Mutating an antibody Fv against a bacterial DUF1659 domain-containing protein

Target, a bacterial DUF1659 domain-containing protein: MAVVEKDKNTQILYKVQTGTSAGDNSPTYSTRTLSNISPDITTADALELGQAVGSLQKFPLGSVYLRNTVEVVAGE

Starting Fv, with heavy and light chains each numbered sequentially: VH: EVQLVESGGGLVQPGGSLRLSCATSGFTYSLLFMSWVRQPPGKALEWLGFILQTPRISTTEYSASVKGRFSISRDNSQSILYLQMNTLRAEDSATYYCARAQPRQPALGYWGQGTSVTVSS VL: DIVMTQSPSSLAVSAGEKVTMSCKSSQSFLYDDGIDDYLAWYQQKPGQSPKLLIYWDDERASGVPDRFTGSGSGTDFTLTINGVQAEDLAVYYCKQEFGSHTFGGGTKLELK

Folding the sequences together gives this model.
């Protein structure tokens, strides 16, 4: 019985700096999500889109992530 | 300067399809964040969906009321935004606006004049 | 879907008076940072397309007179017009800007 992936869901996560730590003044981030991303997106295009969405809000942009989620099921 | 002009509205039967156009001009930046918004006669504004487009990629989101029936696309060579409306119902009768976000923030700073859609037998 | 509730649905005031209208969202927070989506206010005069007044909760759009003030955060937001003028006759809509995109039902402003 082979194991297969199905129903791949792709998201872009982007961090935005919403505060600083009281203890050492290091930045603290919140994670925001852009959903319904093509599963064929390249990492270069994902970064470009994350930076574009990050520029549409007032908090400084942190890291951009590409998250893929798949259901793993028994193949037939 | 930025201009948005909707067209393609009209009378259509229930179950029918209609494609609206939004001609855009005067924008100079690579990020496009545009929405379709409708307003039934005498009623509130209703957001339908957006397209967010960079030079290399685009993504769309839709309101639950139209997801699966409406789709947003763009013709890059002609600066035209489309709203394809399928499986139309009487409650889809409204004035349809296209709107564009201001640079560097998502609020809809630019609006077209609207085009009227009537879904009636 | 998030519901945006505006109140009152309509109001009438004399020119020069202060007007306050409310916008409430049905959910407390949309993001893990404890902040709802940023709010915008739109003005729609009779027979016209909507016009952006306020974005990011309290920032006036270009050309908007300083008598218009946005305030509030979280789920509770307020638009204030300090010294209403005849050209302010319109329906005012709130909208969350990015996370939900939901418009409120509107507040109609009339002059006595």
């Amino acid at each position: 019985m082979a194991v297969v992936e199905k129903d791949k869901n792709t998201q872009i996560l982007y961090k935005v700096q919403t505060g600083t730590s009281a203890g050492d003044n290091s930045p603290t981030y919140s994670t925001r999500t852009l959903s319904n991303i093509s599963p064929d997106i390249t990492t270069a295009d994902a970064l470009e889109l994350g930076q574009a969405v990050g520029s549409l809000q007032k908090f400084p942009l942190g890291s951009v992530y590409l998250r893929n989620t798949v259901e793993v099921v028994a193949g037939e | 300067e930025v201009q948005l002009v909707e067209s393609g509205g009209g009378l259509v039967q229930p179950g029918g399809s209609l494609r609206l156009s939004c001609a855009t001009s005067g924008f100079t930046y690579s990020l496009l964040f545009m929405s379709w918004v409708r307003q039934p006669p005498g009623k509130a504004l209703e957001w339908l969906g957006f397209i967010l487009q960079t030079p290399r990629i685009s993504t769309t989101e839709y309101s639950a009321s139209v997801k699966g029936r409406f789709s947003i696309s763009r013709d890059n060579s002609q600066s035209i935004l489309y709203l394809q409306m399928n499986t139309l119902r009487a409650e889809d009768s409204a004035t349809y606006y296209c709107a564009r976000a201001q640079p560097r923030q998502p609020a809809l700073g630019y609006w077209g004049q609207g085009t009227s859609v009537t879904v009636s037998s | 879907d998030i519901v945006m509730t505006q109140s009152p649905s309509s109001l009438a005031v004399s020119a020069g008076e202060k007007v306050t209208m409310s916008c409430k969202s049905s959910q407390s927070f949309l993001y893990d940072d404890g902040i709802d989506d940023y709010l915008a206010w739109y003005q729609q005069k009779p027979g016209q397309s909507p016009k952006l007044l306020i974005y990011w909760d309290d920032e006036r759009a270009s050309g908007v007179p300083d008598r218009f003030t946005g305030s509030g955060s979280g789920t509770d937001f307020t638009l204030t017009i300090n010294g209403v003028q005849a050209e302010d006759l319109a329906v005012y809509y709130c909208k969350q800007e990015f996370g939900s995109h939901t418009f409120g039902g509107g507040t109609k402003l009339e002059l006595k």

All structures and outcomes here were computed, and none has been tested by experiment.

Trial 1. Carrying light p.Phe98Val, the binder was predicted to bind about as strongly as the starting design, which remained the reference. In CDR-L3, Phe98 had rested against Val53 of the target's helix, whereas the smaller valine made no lasting contact. A few contacts came and went elsewhere, but the aromatic ring appeared dispensable.

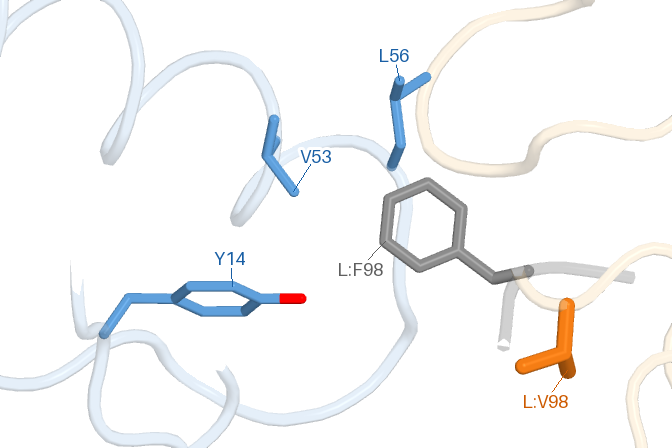
Light p.Phe98Val near target Tyr14, Val53 and Leu56, with the old side chain gray, the new one orange and target residues blue. Throughout, dashed lines are the polar contacts of just the one model drawn; the text counts only contacts that most of the models share.

Trial 2. Two mutations were made in CDR-H2, heavy p.Leu52Pro and p.Arg56Tyr, and predicted binding declined. The variant could not be placed reliably on the target. Heavy Leu52 had lain against target Leu49, Val53 and Leu56, while heavy Arg56 had formed salt bridges with target Asp45 and Glu48. Proline constrains the backbone and tyrosine lacks a positive charge, so either could have been responsible. Neither was kept.

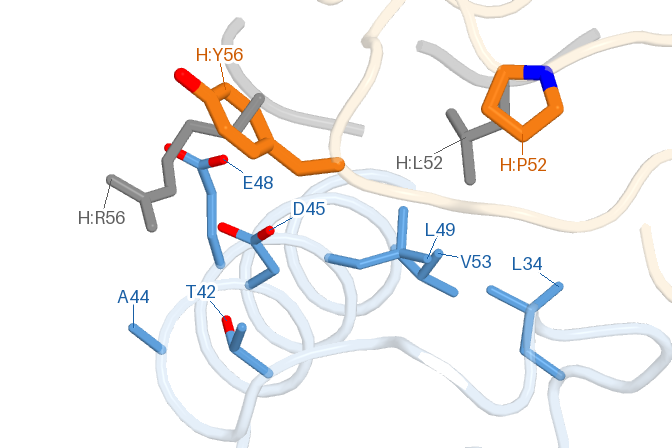
Heavy p.Leu52Pro and p.Arg56Tyr, laid onto the earlier pose, near target Asp45, Glu48, Leu49 and Val53.

Trial 3. In silico, the variant with heavy p.Pro55Gln, light p.Asp33Trp and light p.Phe98Gly was on par with the reference and was not adopted. Heavy position 55 only grazed target Glu48 with either residue, and light Gly98 lost the contact with target Val53. Light Asp33 had touched target Thr18 and Ser30 and paired with Arg32, whereas tryptophan merely brushed target Thr33. The pose shifted and light Asp36 took up a salt bridge with target Arg32, which may have compensated.

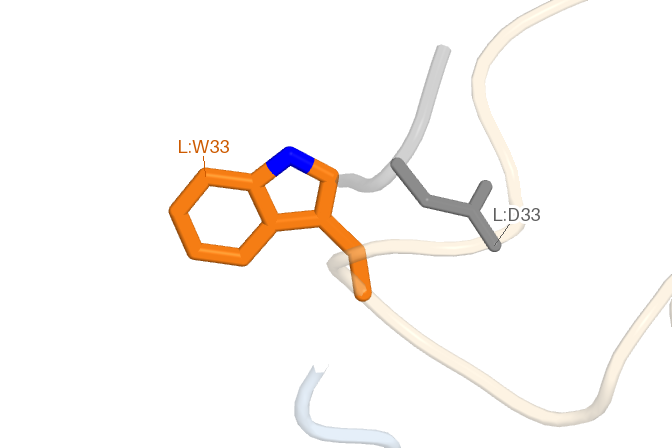
Light p.Asp33Trp, with the old binder laid onto the new pose and no target residue close enough to draw.

Trial 4. Together, heavy p.Leu31Val, heavy p.Ile57Arg and light p.Asp33Val amounted to a predicted downgrade and were dropped. No dependable pose emerged. Heavy Leu31, in CDR-H1, had covered target Ala52 and Leu56, and heavy Ile57, in CDR-H2, had met target Ile41, Asp45 and Leu49. Shortening the first, putting a long charged chain at the second, or removing light Asp33's pairing with target Arg32 could each have contributed.

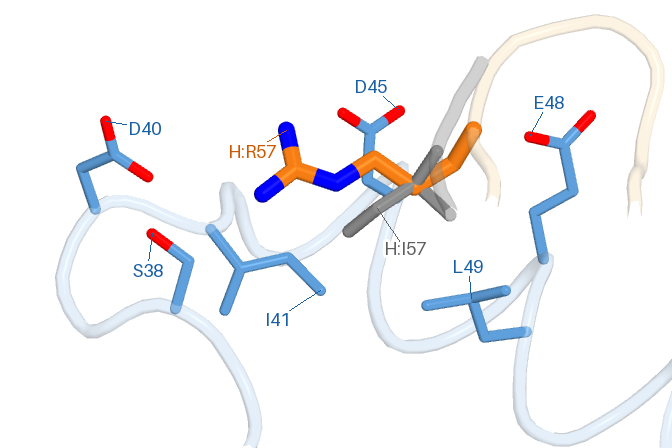
Heavy p.Ile57Arg near target Ile41, Asp45, Glu48 and Leu49.

Trial 5. With the reference as the baseline, heavy p.Ile57Val raised predicted affinity, and this variant became the reference. Valine, one methylene smaller, stayed against target Asp45 and Leu49 but no longer reached Ile41. A compact branched side chain may have fitted the helix more comfortably, although the contacts alone did not explain the gain.

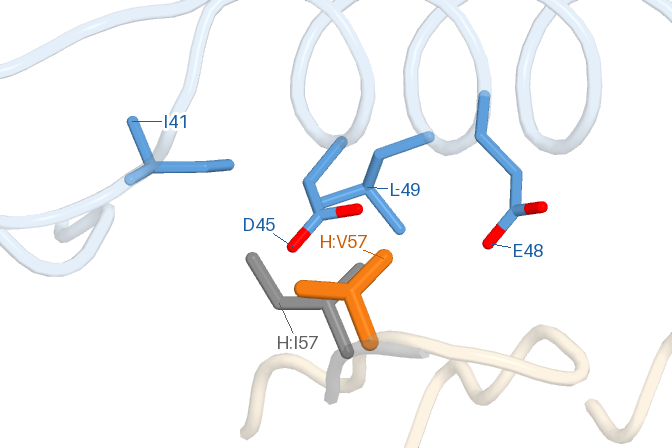
Heavy p.Ile57Val near target Ile41, Asp45, Glu48 and Leu49.

Trial 6. Carrying heavy p.Arg104Gly, heavy p.Pro106Met and light p.Gly34Asp, the binder formed a stronger predicted interaction than the reference, and all three were carried forward. In CDR-H3, position 104 skimmed target Ser55, Leu56 and Gln57 before and after. Heavy Pro106 had hardly met target Leu56, but methionine nestled against it and made a backbone-to-backbone hydrogen bond, plausibly because it has the amide hydrogen that proline lacks. In CDR-L1, Asp34 paired with target Arg32 where glycine had offered nothing. Light Asp37 also gained a salt bridge to target Lys58, while light Ile35 lost target Thr18 and Phe59. No single mutation could be credited.

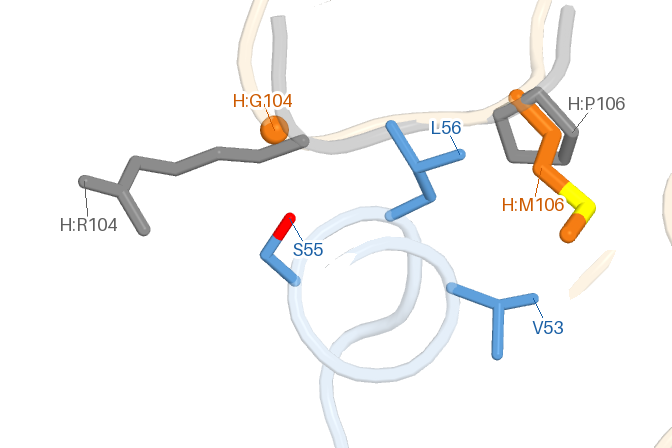
Heavy p.Arg104Gly and p.Pro106Met near target Val53, Ser55 and Leu56.

Trial 7. Heavy p.Thr54Lys and light p.Asp33Trp were introduced, and the predicted outcome was a steep decline. The complex could not be modelled with confidence, and the reference stood. Heavy Thr54, in CDR-H2, had sat against target Glu48 and hydrogen-bonded to it, whereas light Asp33 by now only brushed target Thr18. Since light Trp33 had been tolerated in trial 3, lysine was the likelier cause. Its charge complements glutamate, but its length may not have suited a site that threonine fitted closely.

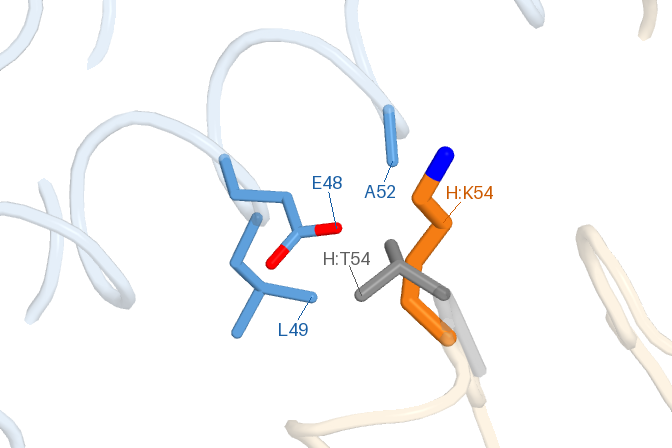
Heavy p.Thr54Lys near target Glu48, Leu49 and Ala52.

Trial 8. In silico, the affinity of the heavy p.Leu31Ile and p.Met106Leu variant was level with the reference, which was retained. Heavy Ile31 still covered target Ala52 and Leu56, and heavy Leu106 kept both the side-chain contact and the backbone hydrogen bond with target Leu56. Both sites seemed to accept another hydrophobic residue of similar size. Among other small changes, light Asp37 lost its salt bridge to target Lys58.

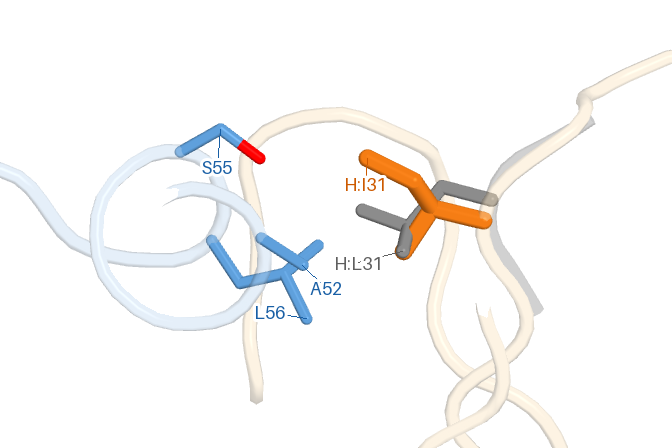
Heavy p.Leu31Ile near target Ala52, Ser55 and Leu56.

Trial 9. Heavy p.Thr54Lys with light p.Asp33Tyr was a large downgrade to predicted binding and was discarded. Again no trustworthy pose was found. The mutations replaced heavy Thr54's hydrogen-bonding hydroxyl beside target Glu48 and light Asp33's marginal contact with target Thr18. The shared lysine strengthened the suspicion from trial 7, though both trials also put an aromatic residue at light position 33, so it was never isolated.

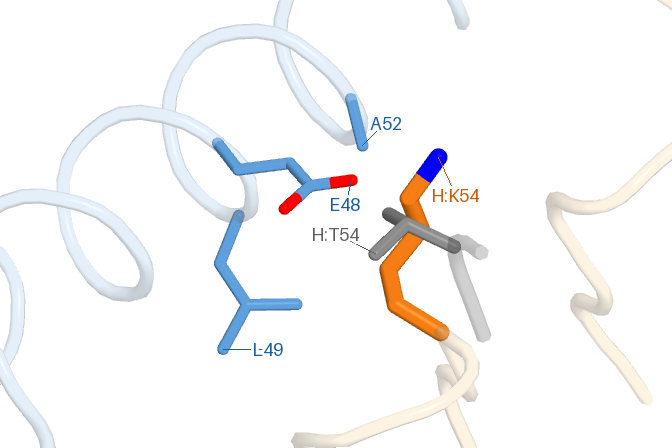
Heavy p.Thr54Lys beside target Glu48, Leu49 and Ala52.

Trial 10. Measured against the reference, heavy p.Gly104Lys with light p.Phe98Ala kept predicted affinity at baseline, and neither was retained. Lysine, like glycine, only skimmed target Ser55, Leu56 and Gln57. Light Phe98 had by now been touching target Tyr14 and Arg32, while alanine scarcely reached Arg32. Light Asp36 gained a salt bridge to that arginine, and losing the ring again had no evident cost.

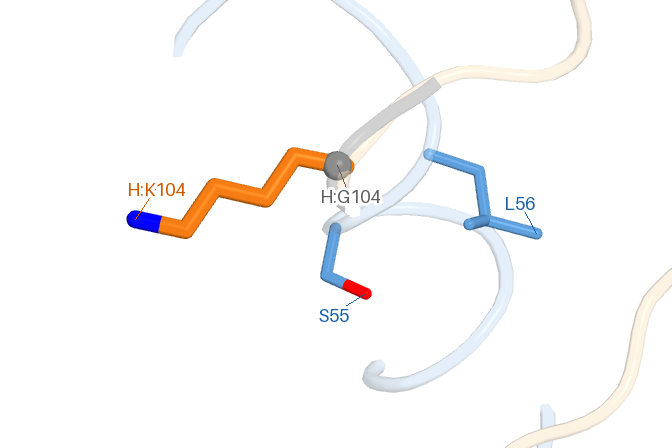
Heavy p.Gly104Lys near target Ser55 and Leu56.

Trial 11. Carrying heavy p.Gly104Asp alone, the binder matched the reference in predicted strength, so glycine stayed. Aspartate made the same glancing approach to target Ser55, Leu56 and Gln57, and heavy Leu52 lost touch with target Ala52. The new negative charge found no partner at this end of the helix.

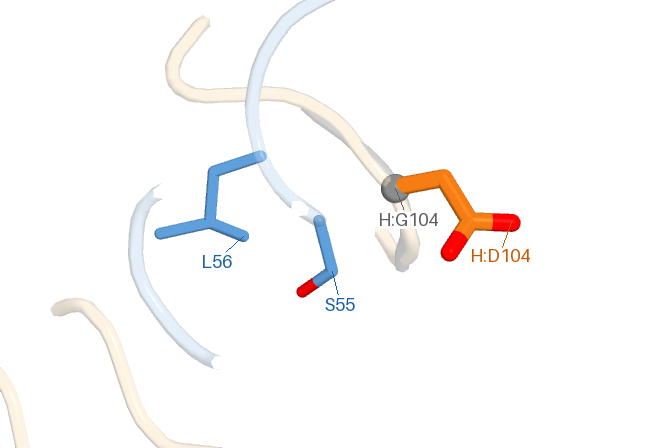
Heavy p.Gly104Asp near target Ser55 and Leu56.

Trial 12. Heavy p.Gly104Lys was made on its own, and the predicted outcome was no appreciable change. Lysine remained at the fringe of target Ser55, Leu56 and Gln57, and light Asp37's salt bridge with target Lys58 disappeared. Heavy position 104 thus seemed indifferent to the sign of its charge, and the reference was unchanged.

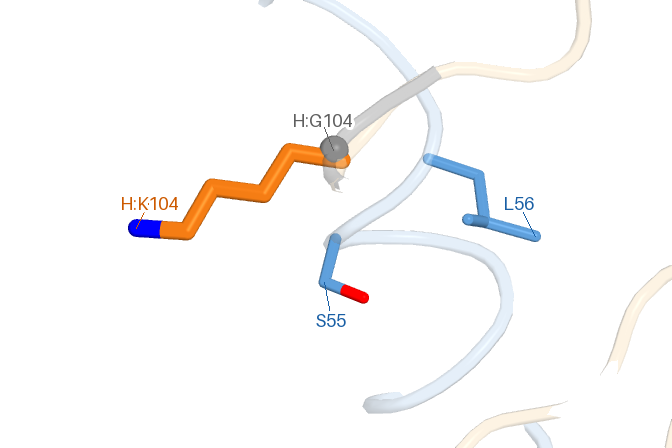
Heavy p.Gly104Lys alone, near target Ser55 and Leu56.

Trial 13. In silico, the heavy p.Gly104Leu variant's affinity declined relative to the reference, and it was set aside. Leucine grazed the same target residues as glycine. Heavy Leu52 lost target Ala52, but that had also happened harmlessly in trial 11, so the contacts did not explain the decline. Perhaps a hydrophobic side chain with little to bury against suited this edge less well than glycine or a charged residue.

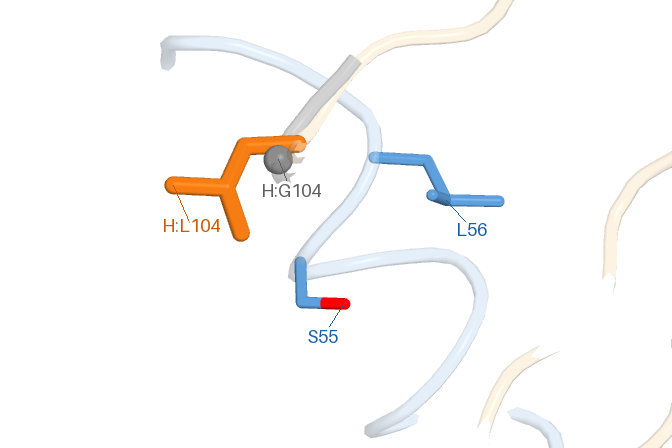
Heavy p.Gly104Leu near target Ser55 and Leu56.

Trial 14. Heavy p.Leu52Trp with p.Thr59Val was a severe predicted downgrade and was not kept. The variant had no reliable placement on the target. In the reference, heavy Leu52 lay against target Ala52 and Val53, and heavy Thr59, also in CDR-H2, against target Ile37 and Leu49. Valine resembles threonine in shape, so crowding by tryptophan seemed the likelier explanation, although loss of the hydroxyl could not be excluded.

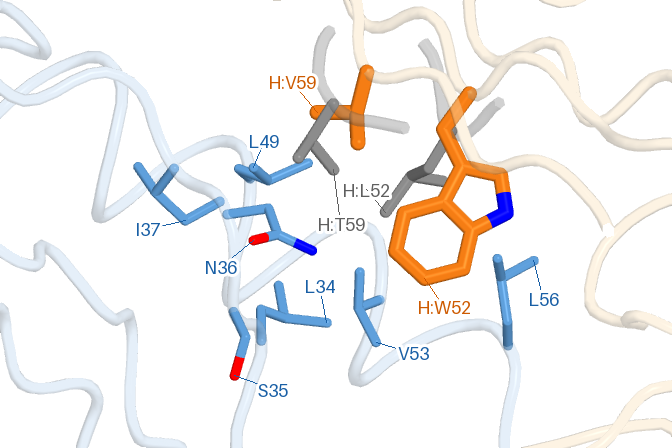
Heavy p.Leu52Trp and p.Thr59Val near target Ile37, Leu49, Val53 and Leu56.

Trial 15. With the reference as the baseline, heavy p.Pro103Glu and light p.Asp33Asn raised predicted affinity, and both were carried forward. Heavy position 103, in CDR-H3, had no steady contact before or after, and light Asn33 gave up aspartate's faint contact with target Thr18. Target Gln57 lost a hydrogen bond from light Tyr38 and gained contact with light Trp56. These changes offered no clear explanation, and an indirect effect on loop shape or charge was possible.

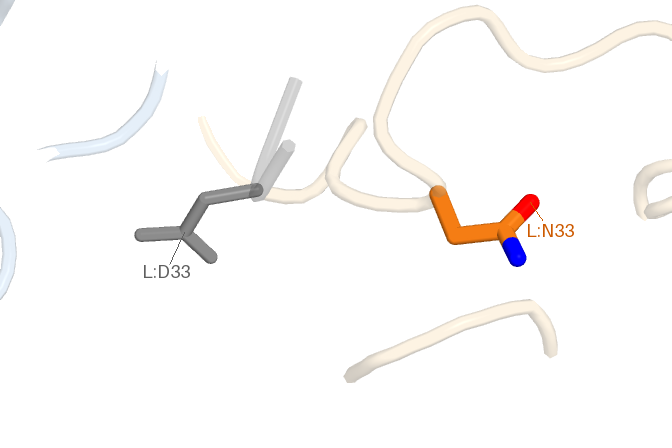
Light p.Asp33Asn, with the old binder laid onto the new pose and no target residue near enough to draw.

Trial 16. Carrying heavy p.Val57Asn, heavy p.Thr59Phe and light p.Tyr31Phe, the binder formed a weaker predicted interaction than the reference, which stayed in place. Heavy Asn57 kept valine's contacts with target Asp45 and Leu49 and added hydrogen bonding to Glu48. Heavy Phe59 kept target Ile37 but exchanged Leu49 for Leu34, and heavy Lys67 lost its hydrogen bond to target Asn36. Light position 31 made no lasting contact either way. Polarity at heavy 57 or bulk at heavy 59 may have outweighed the new hydrogen bonding.

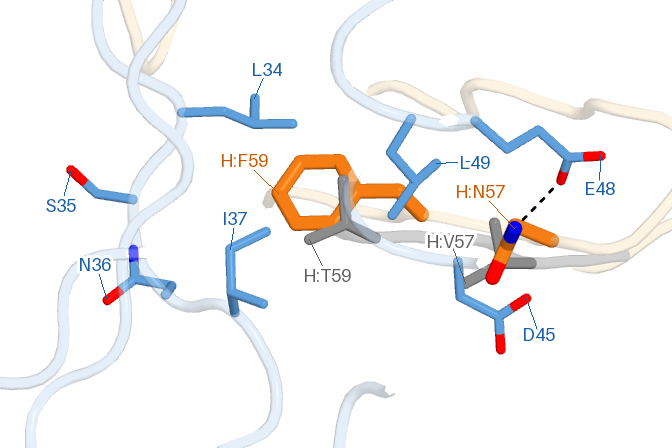
Heavy p.Val57Asn and p.Thr59Phe near target Leu34, Asn36, Ile37, Asp45, Glu48 and Leu49.

Trial 17. Light p.Ile35Arg and p.Phe98Lys were introduced, and predicted binding improved, making this variant the reference. In CDR-L1, Ile35 had no longer been in steady contact, whereas arginine hydrogen-bonded to the backbone of target Thr18 and lay against Phe59. Its long chain and terminal hydrogen-bond donors suit that combination. Light Lys98 lost phenylalanine's contact with target Arg32 and gained none. Arginine was therefore the more plausible contributor, but it was not tested alone.

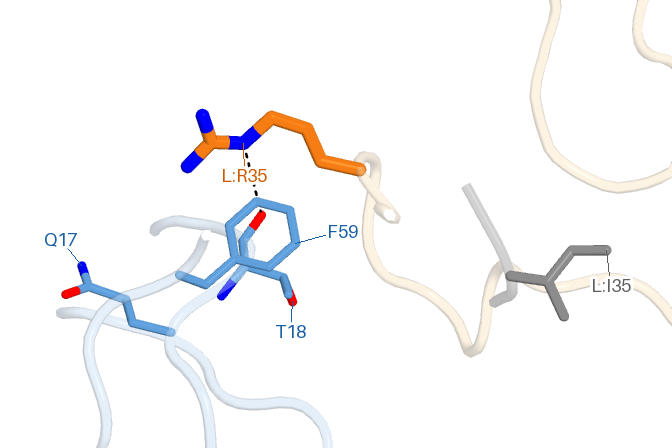
Light p.Ile35Arg near target Gln17, Thr18 and Phe59, with the old binder laid onto the new pose.

The design from trial 17 was the best overall, with a confidently modelled interface and far better predicted binding than the start. It carried heavy p.Ile57Val, p.Pro103Glu, p.Arg104Gly and p.Pro106Met, and light p.Asp33Asn, p.Gly34Asp, p.Ile35Arg and p.Phe98Lys.

Final sequence: VH: EVQLVESGGGLVQPGGSLRLSCATSGFTYSLLFMSWVRQPPGKALEWLGFILQTPRVSTTEYSASVKGRFSISRDNSQSILYLQMNTLRAEDSATYYCARAQEGQMALGYWGQGTSVTVSS VL: DIVMTQSPSSLAVSAGEKVTMSCKSSQSFLYDNDRDDYLAWYQQKPGQSPKLLIYWDDERASGVPDRFTGSGSGTDFTLTINGVQAEDLAVYYCKQEKGSHTFGGGTKLELK

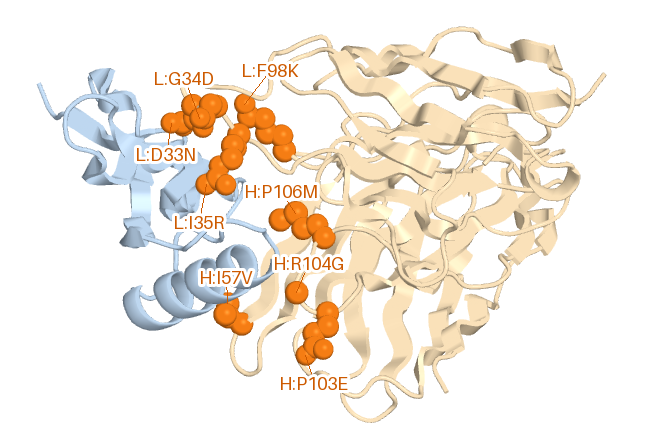
The final complex, with the target pale blue, the binder pale orange and side chains that differ from the start as orange spheres.

The predictions favored a heavy chain that fitted the target's helix closely. Its nonpolar face, formed by Leu49, Ala52, Val53 and Leu56, was covered by heavy Leu31, Phe33, Leu52, Val57 and Met106, with Thr59 reaching toward target Ile37. Valine was preferred to isoleucine at heavy 57, while isoleucine at 31 and leucine at 106 were acceptable together. The helix's acidic Asp45 and Glu48 were met by a positive charge at heavy Arg56 and a small hydroxyl side chain at heavy Thr54. Heavy framework residues Glu61 and Lys67 hydrogen-bonded to target Asn36.

On the light chain, the predictions favored polar and aromatic partners for the target's strands and the loop after the helix. In the final model, light Asn33 and Arg35 hydrogen-bonded to target Thr18, light Asp37 and Tyr38 engaged target Arg32, and light Trp56 lay against target Gln57 and Lys58. Light position 98 tolerated varied residues, and heavy 104 accepted glycine or either charge.

The predictions disfavored leucine at heavy 104. They also argued against lysine at heavy 54, proline or tryptophan at 52, tyrosine at 56, arginine or asparagine at 57 and phenylalanine at 59, although these were only tried alongside other mutations. Overall, they favored keeping CDR-H2's fit to the helix and seeking further contacts through CDR-H3 and CDR-L1.